# Recognizing a helical surface on a bacterial DNA polymerase

A protein surface that mixes hydrocarbon with charge poses a double problem: a partner must cover the nonpolar groups while compensating any polar groups it takes away from water. The site in this case lay on a bacterial DNA-directed DNA polymerase, possibly a single domain of it, where helices displayed leucine, isoleucine and phenylalanine among arginine, lysine and aspartate.

Target sequence: MVYLIHGDNLLESFESLKNTTAGKDCTVFGGKNFNGADFKMAAKSLSLFGEAPCLVVKDFLKDKPDSKIVKDILDFLETNHLVYNLIIFYESHKVDLKAPLFQWILKNGKILFFPQPNKPQLKKWILERLQAENFSIENEALEMLAEGYKNDLWGLKNELQKLVLYRLDEKKINQDDLDRLSFPNEEKSIFELGDALGYRNAQRSLKVLAGLVDRGVSLGYITLMVARQLRLLIMTKILGLEGKKIVEIQKRLGLPPFVVQRLYQEAGSFSLDELKSAFSTLILNDAAIKKGKRLPRLSLDLWVDQLCFRSSGRG

Starting minibinder: MKKKLSELSKEERGDYMVKVLVKNFGISEELAKEMAKAWVDESPESFLLRMGFTPSEIEKEYEEYQK

This is the structural model for those sequences.
């Protein structure tokens, strides 16, 4: 049986691959070093002890092979009766319907297509995953997750795991949980805020903050993102003061080199005591806001201004 | 005895929060107690997520604490 698994929904494509190959030892082919002769040999092989071959070919069409290679593989599939073999073409993109391999599999095998979901489909996906964990979700929280992750199902899966962990006892997710814990797809604007804070630019920081608020990003979520940035800056600063190199810091934090280089540069603008004080104040203000003792927007604006302020005198 | 993080008593939550703040941020024990007290009505998971930890980092941190 020959399958094509394709589409831009990489999470569902991967889950379909896992289900289709469950309980089988599969030989994986593909990438830049695809070898047609090795593929054909593996496809013709029979275990003397009764297992038909299971073959997975990754991104065969995505790597844009020579038309001769494609024709050779199609001729092999057409002329060989591989009824008991499991052959899966696993493509990390939407395959062109006119592709000769697509047309051959359409006629002789099975096509499994996993497009990016629309918003209603994404909500259904969220509800099904939460139901499997015996969780419920408020409609407002469901709307926010679907909108925030409409192009990032891996991120959504990870976010749902965080929310499930957070609400293990209640088994119910509400809007406040998202306002406090979730990171929507507004990462570019949050990075801009972190960058402006890192260069101690109060005017730019307040402008970026205002833009986030104007687009409807909750102050609770903005505070959570700033807290994460401060945590990363503190950790980078501590490790840098211990003499650790960038490579060592990125391994410790699990972050890409570019991100660690930026954190290291930004941390240089602050003393460790300044970062600790800013972090402690942010977290204490957040608790006071939740108890109704401080105004949310004013407190965050003052915090930004205070963090960015530089004494003209040196002690 | 191995407890889940969600099974900690309110006093145990406070003690854990203080140890996390001291260990991970180098914050003084006195300030860490103030911060933990300000969050005393919240779960330790909520506290740690608010401090910028991911769920996997929380699991790892708590596993190390139990040792």
């Amino acid at each position: 049986m020959v399958y094509l698994i394709h589409g831009d929904n990489l999470l569902e494509s991967f889950e379909s691959l896992k289900n289709t190959t469950a309980g089988k030892d599969c030989t994986v082919f593909g990438g830049k070093n695809f070898n047609g002769a090795d593929f054909k040999m593996a496809a013709k092989s029979l275990s003397l002890f009764g297992e038909a071959p299971c073959l997975v070919v990754k991104d065969f069409l995505k790597d844009k092979p020579d038309s001769k290679i494609v024709k050779d593989i199609l001729d092999f599939l057409e002329t060989n009766h591989l009824v008991y073999n499991l052959i899966i073409f696993y493509e990390s993109h939407k395959v062109d319907l006119k592709a000769p391999l697509f047309q051959w599999i359409l006629k002789n095998g099975k096509i499994l297509f996993f497009p990016q979901p629309n918003k209603p489909q994404l909500k259904k996906w969220i509800l099904e995953r939460l139901q499997a964990e015996n969780f419920s979700i408020e409609n407002e929280a469901l709307e926010m997750l679907a909108e925030g992750y409409k192009n990032d199902l891996w991120g959504l899966k990870n976010e749902l795991q965080k929310l499930v962990l957070y609400r293990l006892d209640e088994k119910k997710i509400n809007q406040d949980d998202l306002d406090r814990l979730s990171f929507p797809n507004e990462e570019k604007s949050i990075f801009e805020l972190g960058d402006a804070l890192g260069y101690r630019n109060a005017q730019r920081s307040l402008k970026v903050l205002a833009g986030l608020v104007d687009r409807g990003v909750s102050l609770g979520y903005i505070t959570l993102m700033v807290a994460r940035q401060l945590r990363l800056l503190i950790m980078t600063k501590i490790l840098g003061l211990e003499g650790k190199k960038i490579v060592e810091i990125q391994k410790r934090l699990g972050l890409p080199p570019f991100v660690v280089q930026r954190l290291y540069q930004e941390a240089g603008s602050f003393s460790l005591d300044e970062l600790k004080s800013a972090f402690s104040t942010l977290i204490l203000n957040d608790a006071a806001i939740k108890k109704g003792k401080r105004l949310p927007r004013l407190s965050l604006d003052l915090w930004v201004d205070q963090l960015c302020f530089r004494s003209s005198g040196r002690g | 005895m191995k407890k889940k993080l969600s099974e900690l008593s309110k006093e145990e939550r406070g003690d854990y929060m203080v140890k996390v703040l001291v260990k991970n941020f180098g914050i003084s024990e006195e300030l860490a107690k103030e911060m933990a007290k300000a969050w005393v009505d919240e779960s330790p998971e909520s506290f740690l997520l608010r401090m910028g930890f991911t769920p996997s980092e929380i699991e790892k941190e708590y596993e190390e604490y139990q040792k």

The binder had 67 residues, so all higher residue numbers belong to the target. A script chose the substitutions and applied them to the best design so far, called the current lead. None of these binders was made or assayed; all structures and effects on binding were computed.

## N24Y

Asn24, in the binder's first helix, only grazed the target's Ile238. Its substitution by tyrosine was predicted to diminish binding, and the starting design remained the current lead. The variant could not be placed reliably on the target, so its contacts offered no explanation.

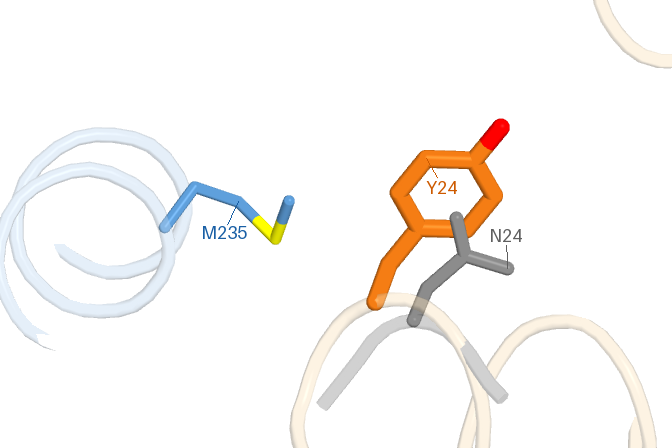
N24Y is shown with target Met235, in the colours used for all close-ups: old side chain gray, new side chain orange and target residues blue. Here and below, any dashes link polar atoms that lie close in one sampled model; a bond that most other predictions lack is treated as absent in the text.

## M35V and G52A

In the binder's second helix, Met35 lay against the target's Phe279, Ser280, Ile283 and Leu284, while the loop residue Gly52 made a backbone hydrogen bond to target Arg228. With valine and alanine in their respective places, the variant scored below the current lead. No dependable complex emerged. Valine may have been too short to span methionine's patch, or alanine may have strained the loop.

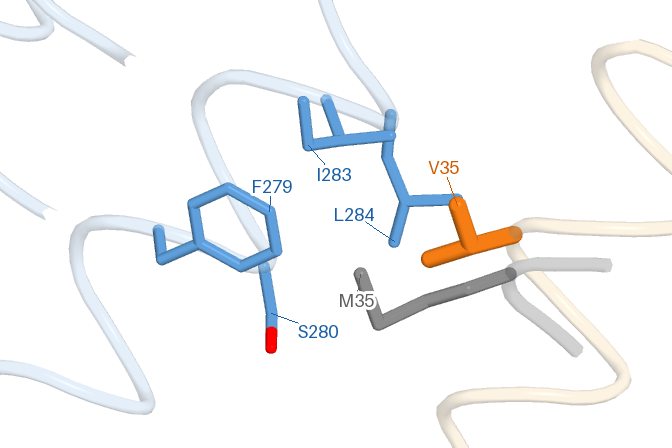
M35V is shown with target Phe279, Ser280, Ile283 and Leu284.

## S46E

Glutamate replaced Ser46, a residue of the binder's third helix that had no lasting contact with the target. Predicted binding diminished. The binding geometry became uncertain, leaving it unclear whether the added charge or the added length was responsible.

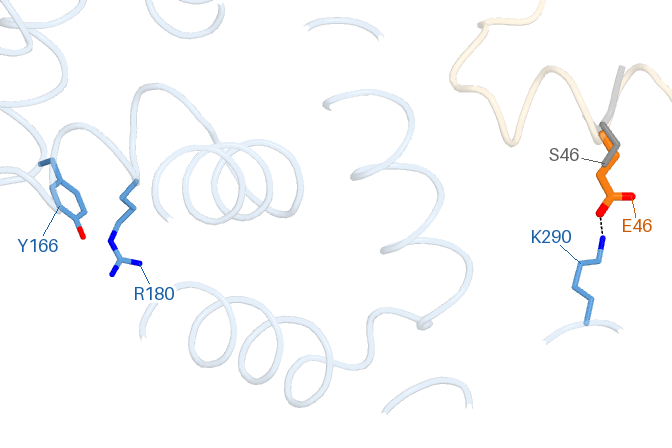
S46E appears with target Tyr166, Arg180 and Lys290.

## I27L and E57R

The binder's loop residue Ile27, which brushed target Phe279 and Ser280, became leucine. Glu57 in the fourth helix, which formed salt bridges with target Arg228 and Arg231, became arginine. The pair scored below the current lead and gave no trustworthy bound arrangement. Repulsion from the two target arginines was a plausible cause, although the leucine could have contributed.

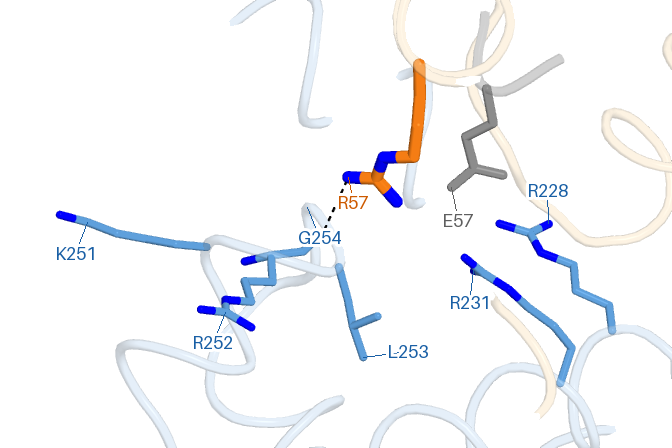
E57R is drawn with target Arg228, Arg231, Lys251, Arg252, Leu253 and Gly254.

## A38Q and E42W

Ala38 in the binder's second helix hydrogen-bonded through its backbone to target Lys291, and Glu42 in the following loop paired with target Lys290. Changing them to glutamine and tryptophan was predicted to diminish binding. The new side chains could not be assigned reliable contacts. Tryptophan cannot form a salt bridge, and either larger residue might have crowded this part of the site.

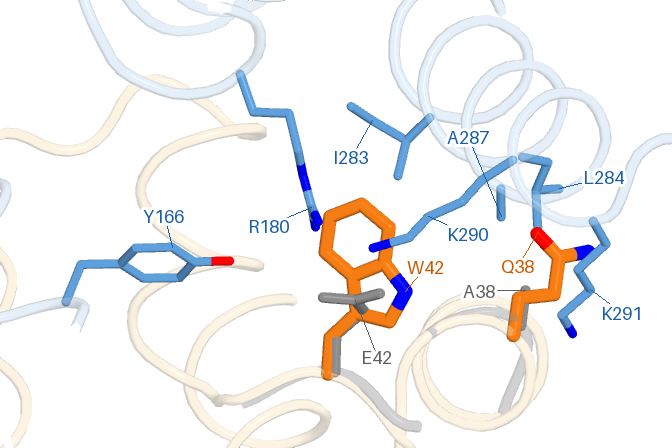
A38Q and E42W are laid onto the earlier design's pose, with target Tyr166, Arg180, Ile283, Leu284, Ala287, Lys290 and Lys291.

## F25W, W39F and M51A

Binder Phe25, resting on target Arg231, Ile234 and Phe279, was enlarged to tryptophan. Trp39, which touched target Ile283, Asp286 and Ala287 and hydrogen-bonded to the Ile283 backbone, became phenylalanine. Met51, lying against target Phe279 and Ile283, was shortened to alanine.

This variant scored below the current lead, which was still the starting design, and had no well-defined position on the target. Crowding at 25, loss of a hydrogen-bond donor at 39 and a cavity at 51 were all possible causes.

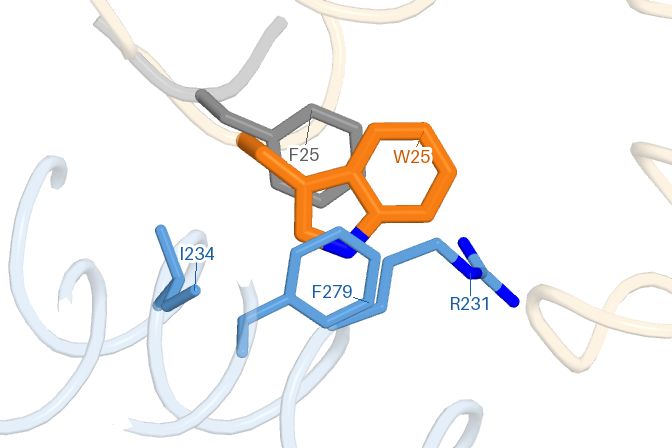
F25W is shown with target Arg231, Ile234 and Phe279.

## I27F and E34K

Phenylalanine replaced binder Ile27, with its light touch on target Phe279 and Ser280, and lysine replaced Glu34, which leaned from the second helix onto target Leu284. Together the substitutions were predicted to boost binding greatly, and both were carried forward in the current lead.

Phe27 settled against target Lys276, Phe279 and Ser280, whereas Lys34 only skimmed Leu284. The broad ring probably filled space that isoleucine had left open and that leucine may also have been too small to cover. The charge reversal at 34 could have mattered too, since neither substitution was examined alone.

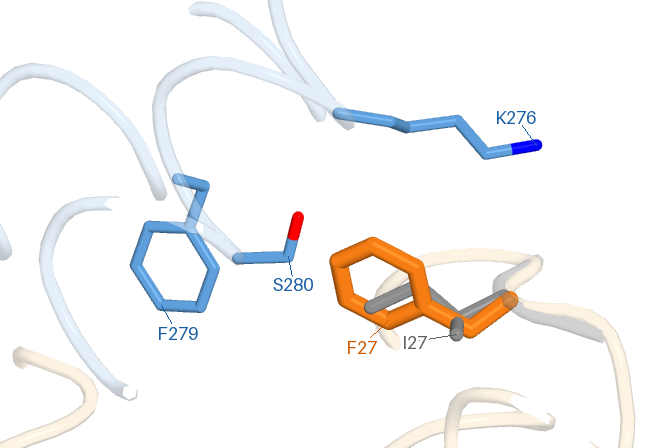
I27F appears with target Lys276, Phe279 and Ser280.

## V40E, E42G and S56E

Binder Val40, in a loop, and Ser56, in the fourth helix, had no persistent target contacts and both became glutamate. Glu42, the partner of target Lys290, became glycine. The combination scored below the current lead and was dropped. None of the new residues engaged the target steadily, which suggested that the salt bridge had been lost without compensation. Glycine may also have loosened the loop.

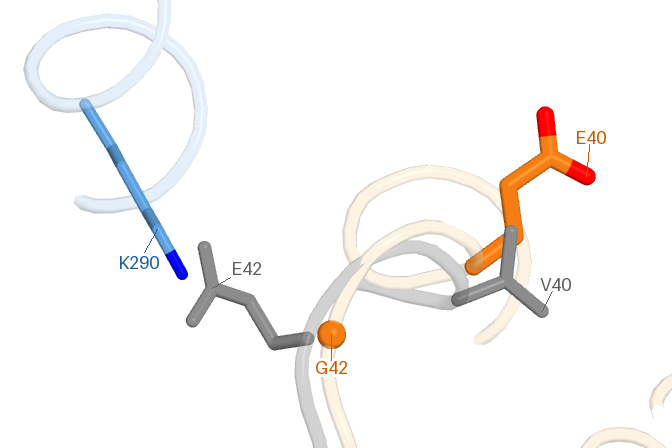
E42G and V40E are drawn with target Lys290.

## W39Y

In the current lead, Trp39 covered target Ile283, Asp286, Ala287 and Lys290 and hydrogen-bonded to the Ile283 backbone. Tyrosine at this position scored far above tryptophan, and the variant became the current lead.

Tyr39 still lay against Ile283 and Ala287, but now hydrogen-bonded to the backbones of both and to Asp286. A phenolic hydroxyl can donate and accept hydrogen bonds, whereas an indole NH only donates, so tyrosine probably matched this partly polar surface better. Elsewhere, binder Lys34 closed onto target Leu284, and binder Arg50 gained contact with Leu168 and a salt bridge to Asp169. These adjustments may have supplied some of the benefit.

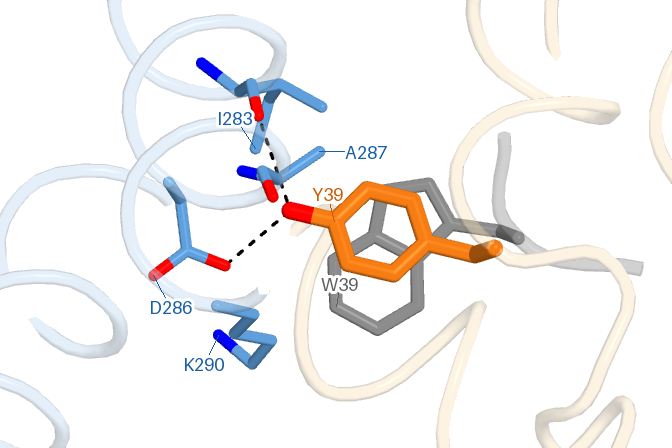
W39Y is shown with target Ile283, Asp286, Ala287 and Lys290, the old binder laid onto the new pose.

## Y39V

Valine next replaced binder Tyr39, whose packing and hydrogen bonds involved target Ile283, Asp286 and Ala287. This substitution was predicted to diminish binding sharply, and tyrosine was retained.

Val39 scarcely reached Ile283 and Ala287, and the hydrogen bonds disappeared, as did the contacts recently gained by binder Lys34 and Arg50. Binder Phe47 came against Ile283 but evidently did not make up the loss. The position appeared to need reach and polar bonding as well as hydrophobic surface.

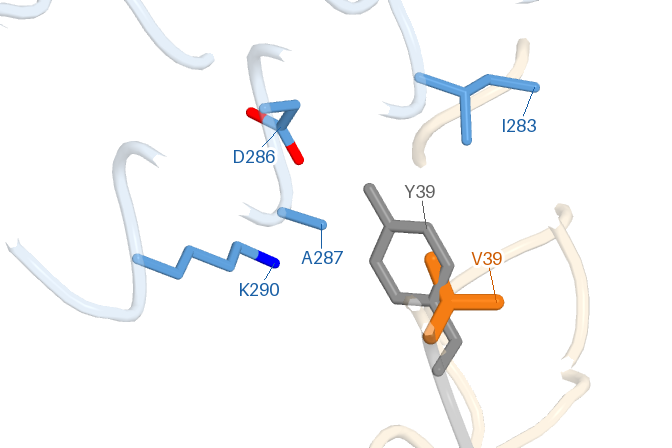
Y39V appears with target Ile283, Asp286, Ala287 and Lys290.

## Y39W, F53M and P55E

Binder Tyr39, seated at target Ile283, Asp286 and Ala287, reverted to tryptophan. The loop residue Phe53, which rested on target Arg231, became methionine, and Pro55 in the fourth helix, in marginal contact with target Gln161, became glutamate. The result scored far below the current lead, with no credible docking geometry. The earlier comparison of tryptophan with tyrosine made the reversion a likely contributor, while the effects of the other substitutions remained unresolved.

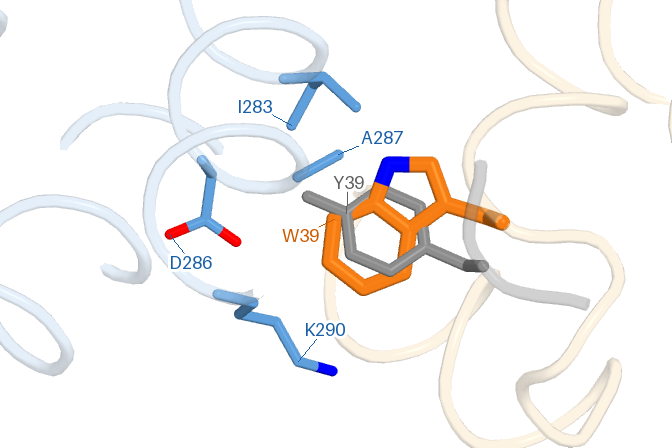
Y39W is drawn with target Ile283, Asp286, Ala287 and Lys290.

## Y39Q and M51E

Binder Tyr39 and Met51 both touched target Ile283, the former also engaging Asp286 and Ala287 and the latter Phe279. With glutamine at 39 and glutamate at 51, predicted binding diminished greatly, and the current lead stood. No reliable interface was obtained. Glutamine can form hydrogen bonds but lacks a ring for packing, and glutamate would have brought a charge to a nonpolar patch. Either could have accounted for the loss.

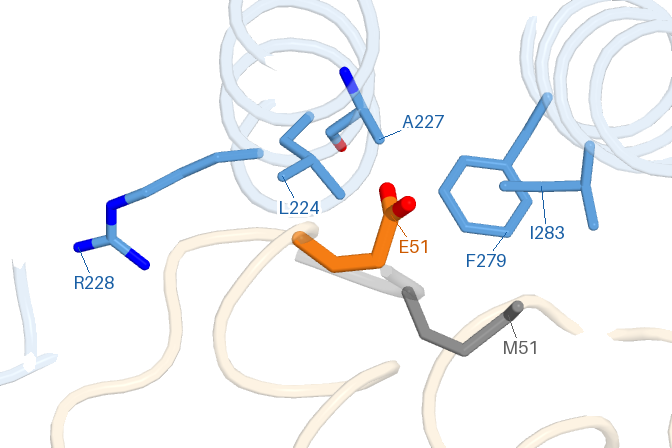
M51E is laid onto the earlier design's pose, with target Leu224, Ala227, Arg228, Phe279 and Ile283.

## F25Y, F27A and E57G

This variant added a hydroxyl to binder Phe25, which contacted target Arg231, Ile234 and Phe279. It also removed the ring of Phe27, which covered target Lys276, Phe279 and Ser280, and the side chain of Glu57, which paired with target Arg228 and Arg231. It scored far below the current lead, and its placement was uncertain. Lost packing, lost salt bridges, a helix weakened by glycine or a poorly accommodated hydroxyl might each have played a part.

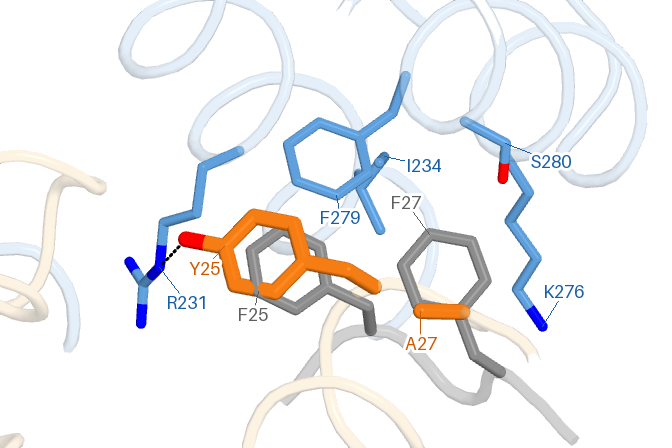
F25Y and F27A are shown with target Arg231, Ile234, Lys276, Phe279 and Ser280.

## V18T, S43T and P44A

Threonine replaced both Val18 in the binder's first helix and Ser43 in a loop, and alanine replaced Pro44 in the third helix. None of the original residues touched the target consistently. The set was predicted to boost binding, and all three substitutions entered the current lead.

The new residues made no steady target contacts either. Binder Arg50 lost contact with target Leu224, and binder Gly52 and Glu57 lost their bonds to target Arg228. The contacts therefore did not explain the gain, which may have arisen within the binder's own fold.

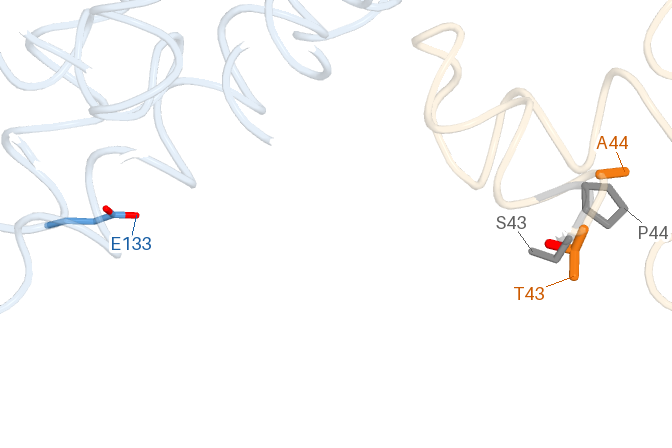
S43T and P44A appear with target Glu133.

## The resulting design

The best design overall carried V18T, I27F, E34K, W39Y, S43T and P44A. It scored far above the starting design, and its interface was predicted with confidence.

Final sequence: MKKKLSELSKEERGDYMTKVLVKNFGFSEELAKKMAKAYVDETAESFLLRMGFTPSEIEKEYEEYQK

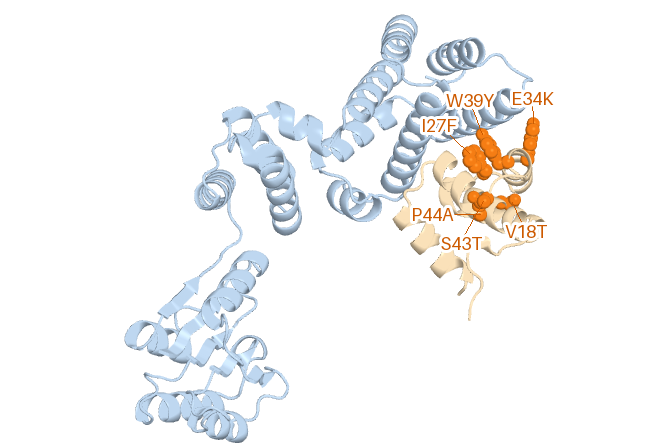
The whole final complex is shown with the target pale blue, the binder pale orange and the side chains that differ from the start as orange spheres.

## What the target asked of a binder

The predictions favored broad nonpolar coverage around target Phe279 and Ile283, supplied by aromatic rings at binder positions 25 and 27 and long, flexible methionines at 35 and 51. Variants that shortened these side chains scored lower, although each carried other substitutions as well. The clearest individual preference was for tyrosine at 39, which combined ring packing with hydrogen bonds to target Asp286 and the neighboring backbone. Both tryptophan and valine scored far below it.

Around this center, the favored design met target Arg231 with the acidic Glu57, the ring of Phe53 and the backbone of Gly52. The backbone of binder Gly26 bonded to target Lys276, and the long side chain of binder Lys34 lay against target Leu284. Binder Arg50 ended close to the like-charged target Lys290, a possible remaining liability. Overall, the predictions argued against giving up Tyr39 and, more tentatively, against trimming the nonpolar center, placing a charge within it, or removing or reversing the negative charge at 57.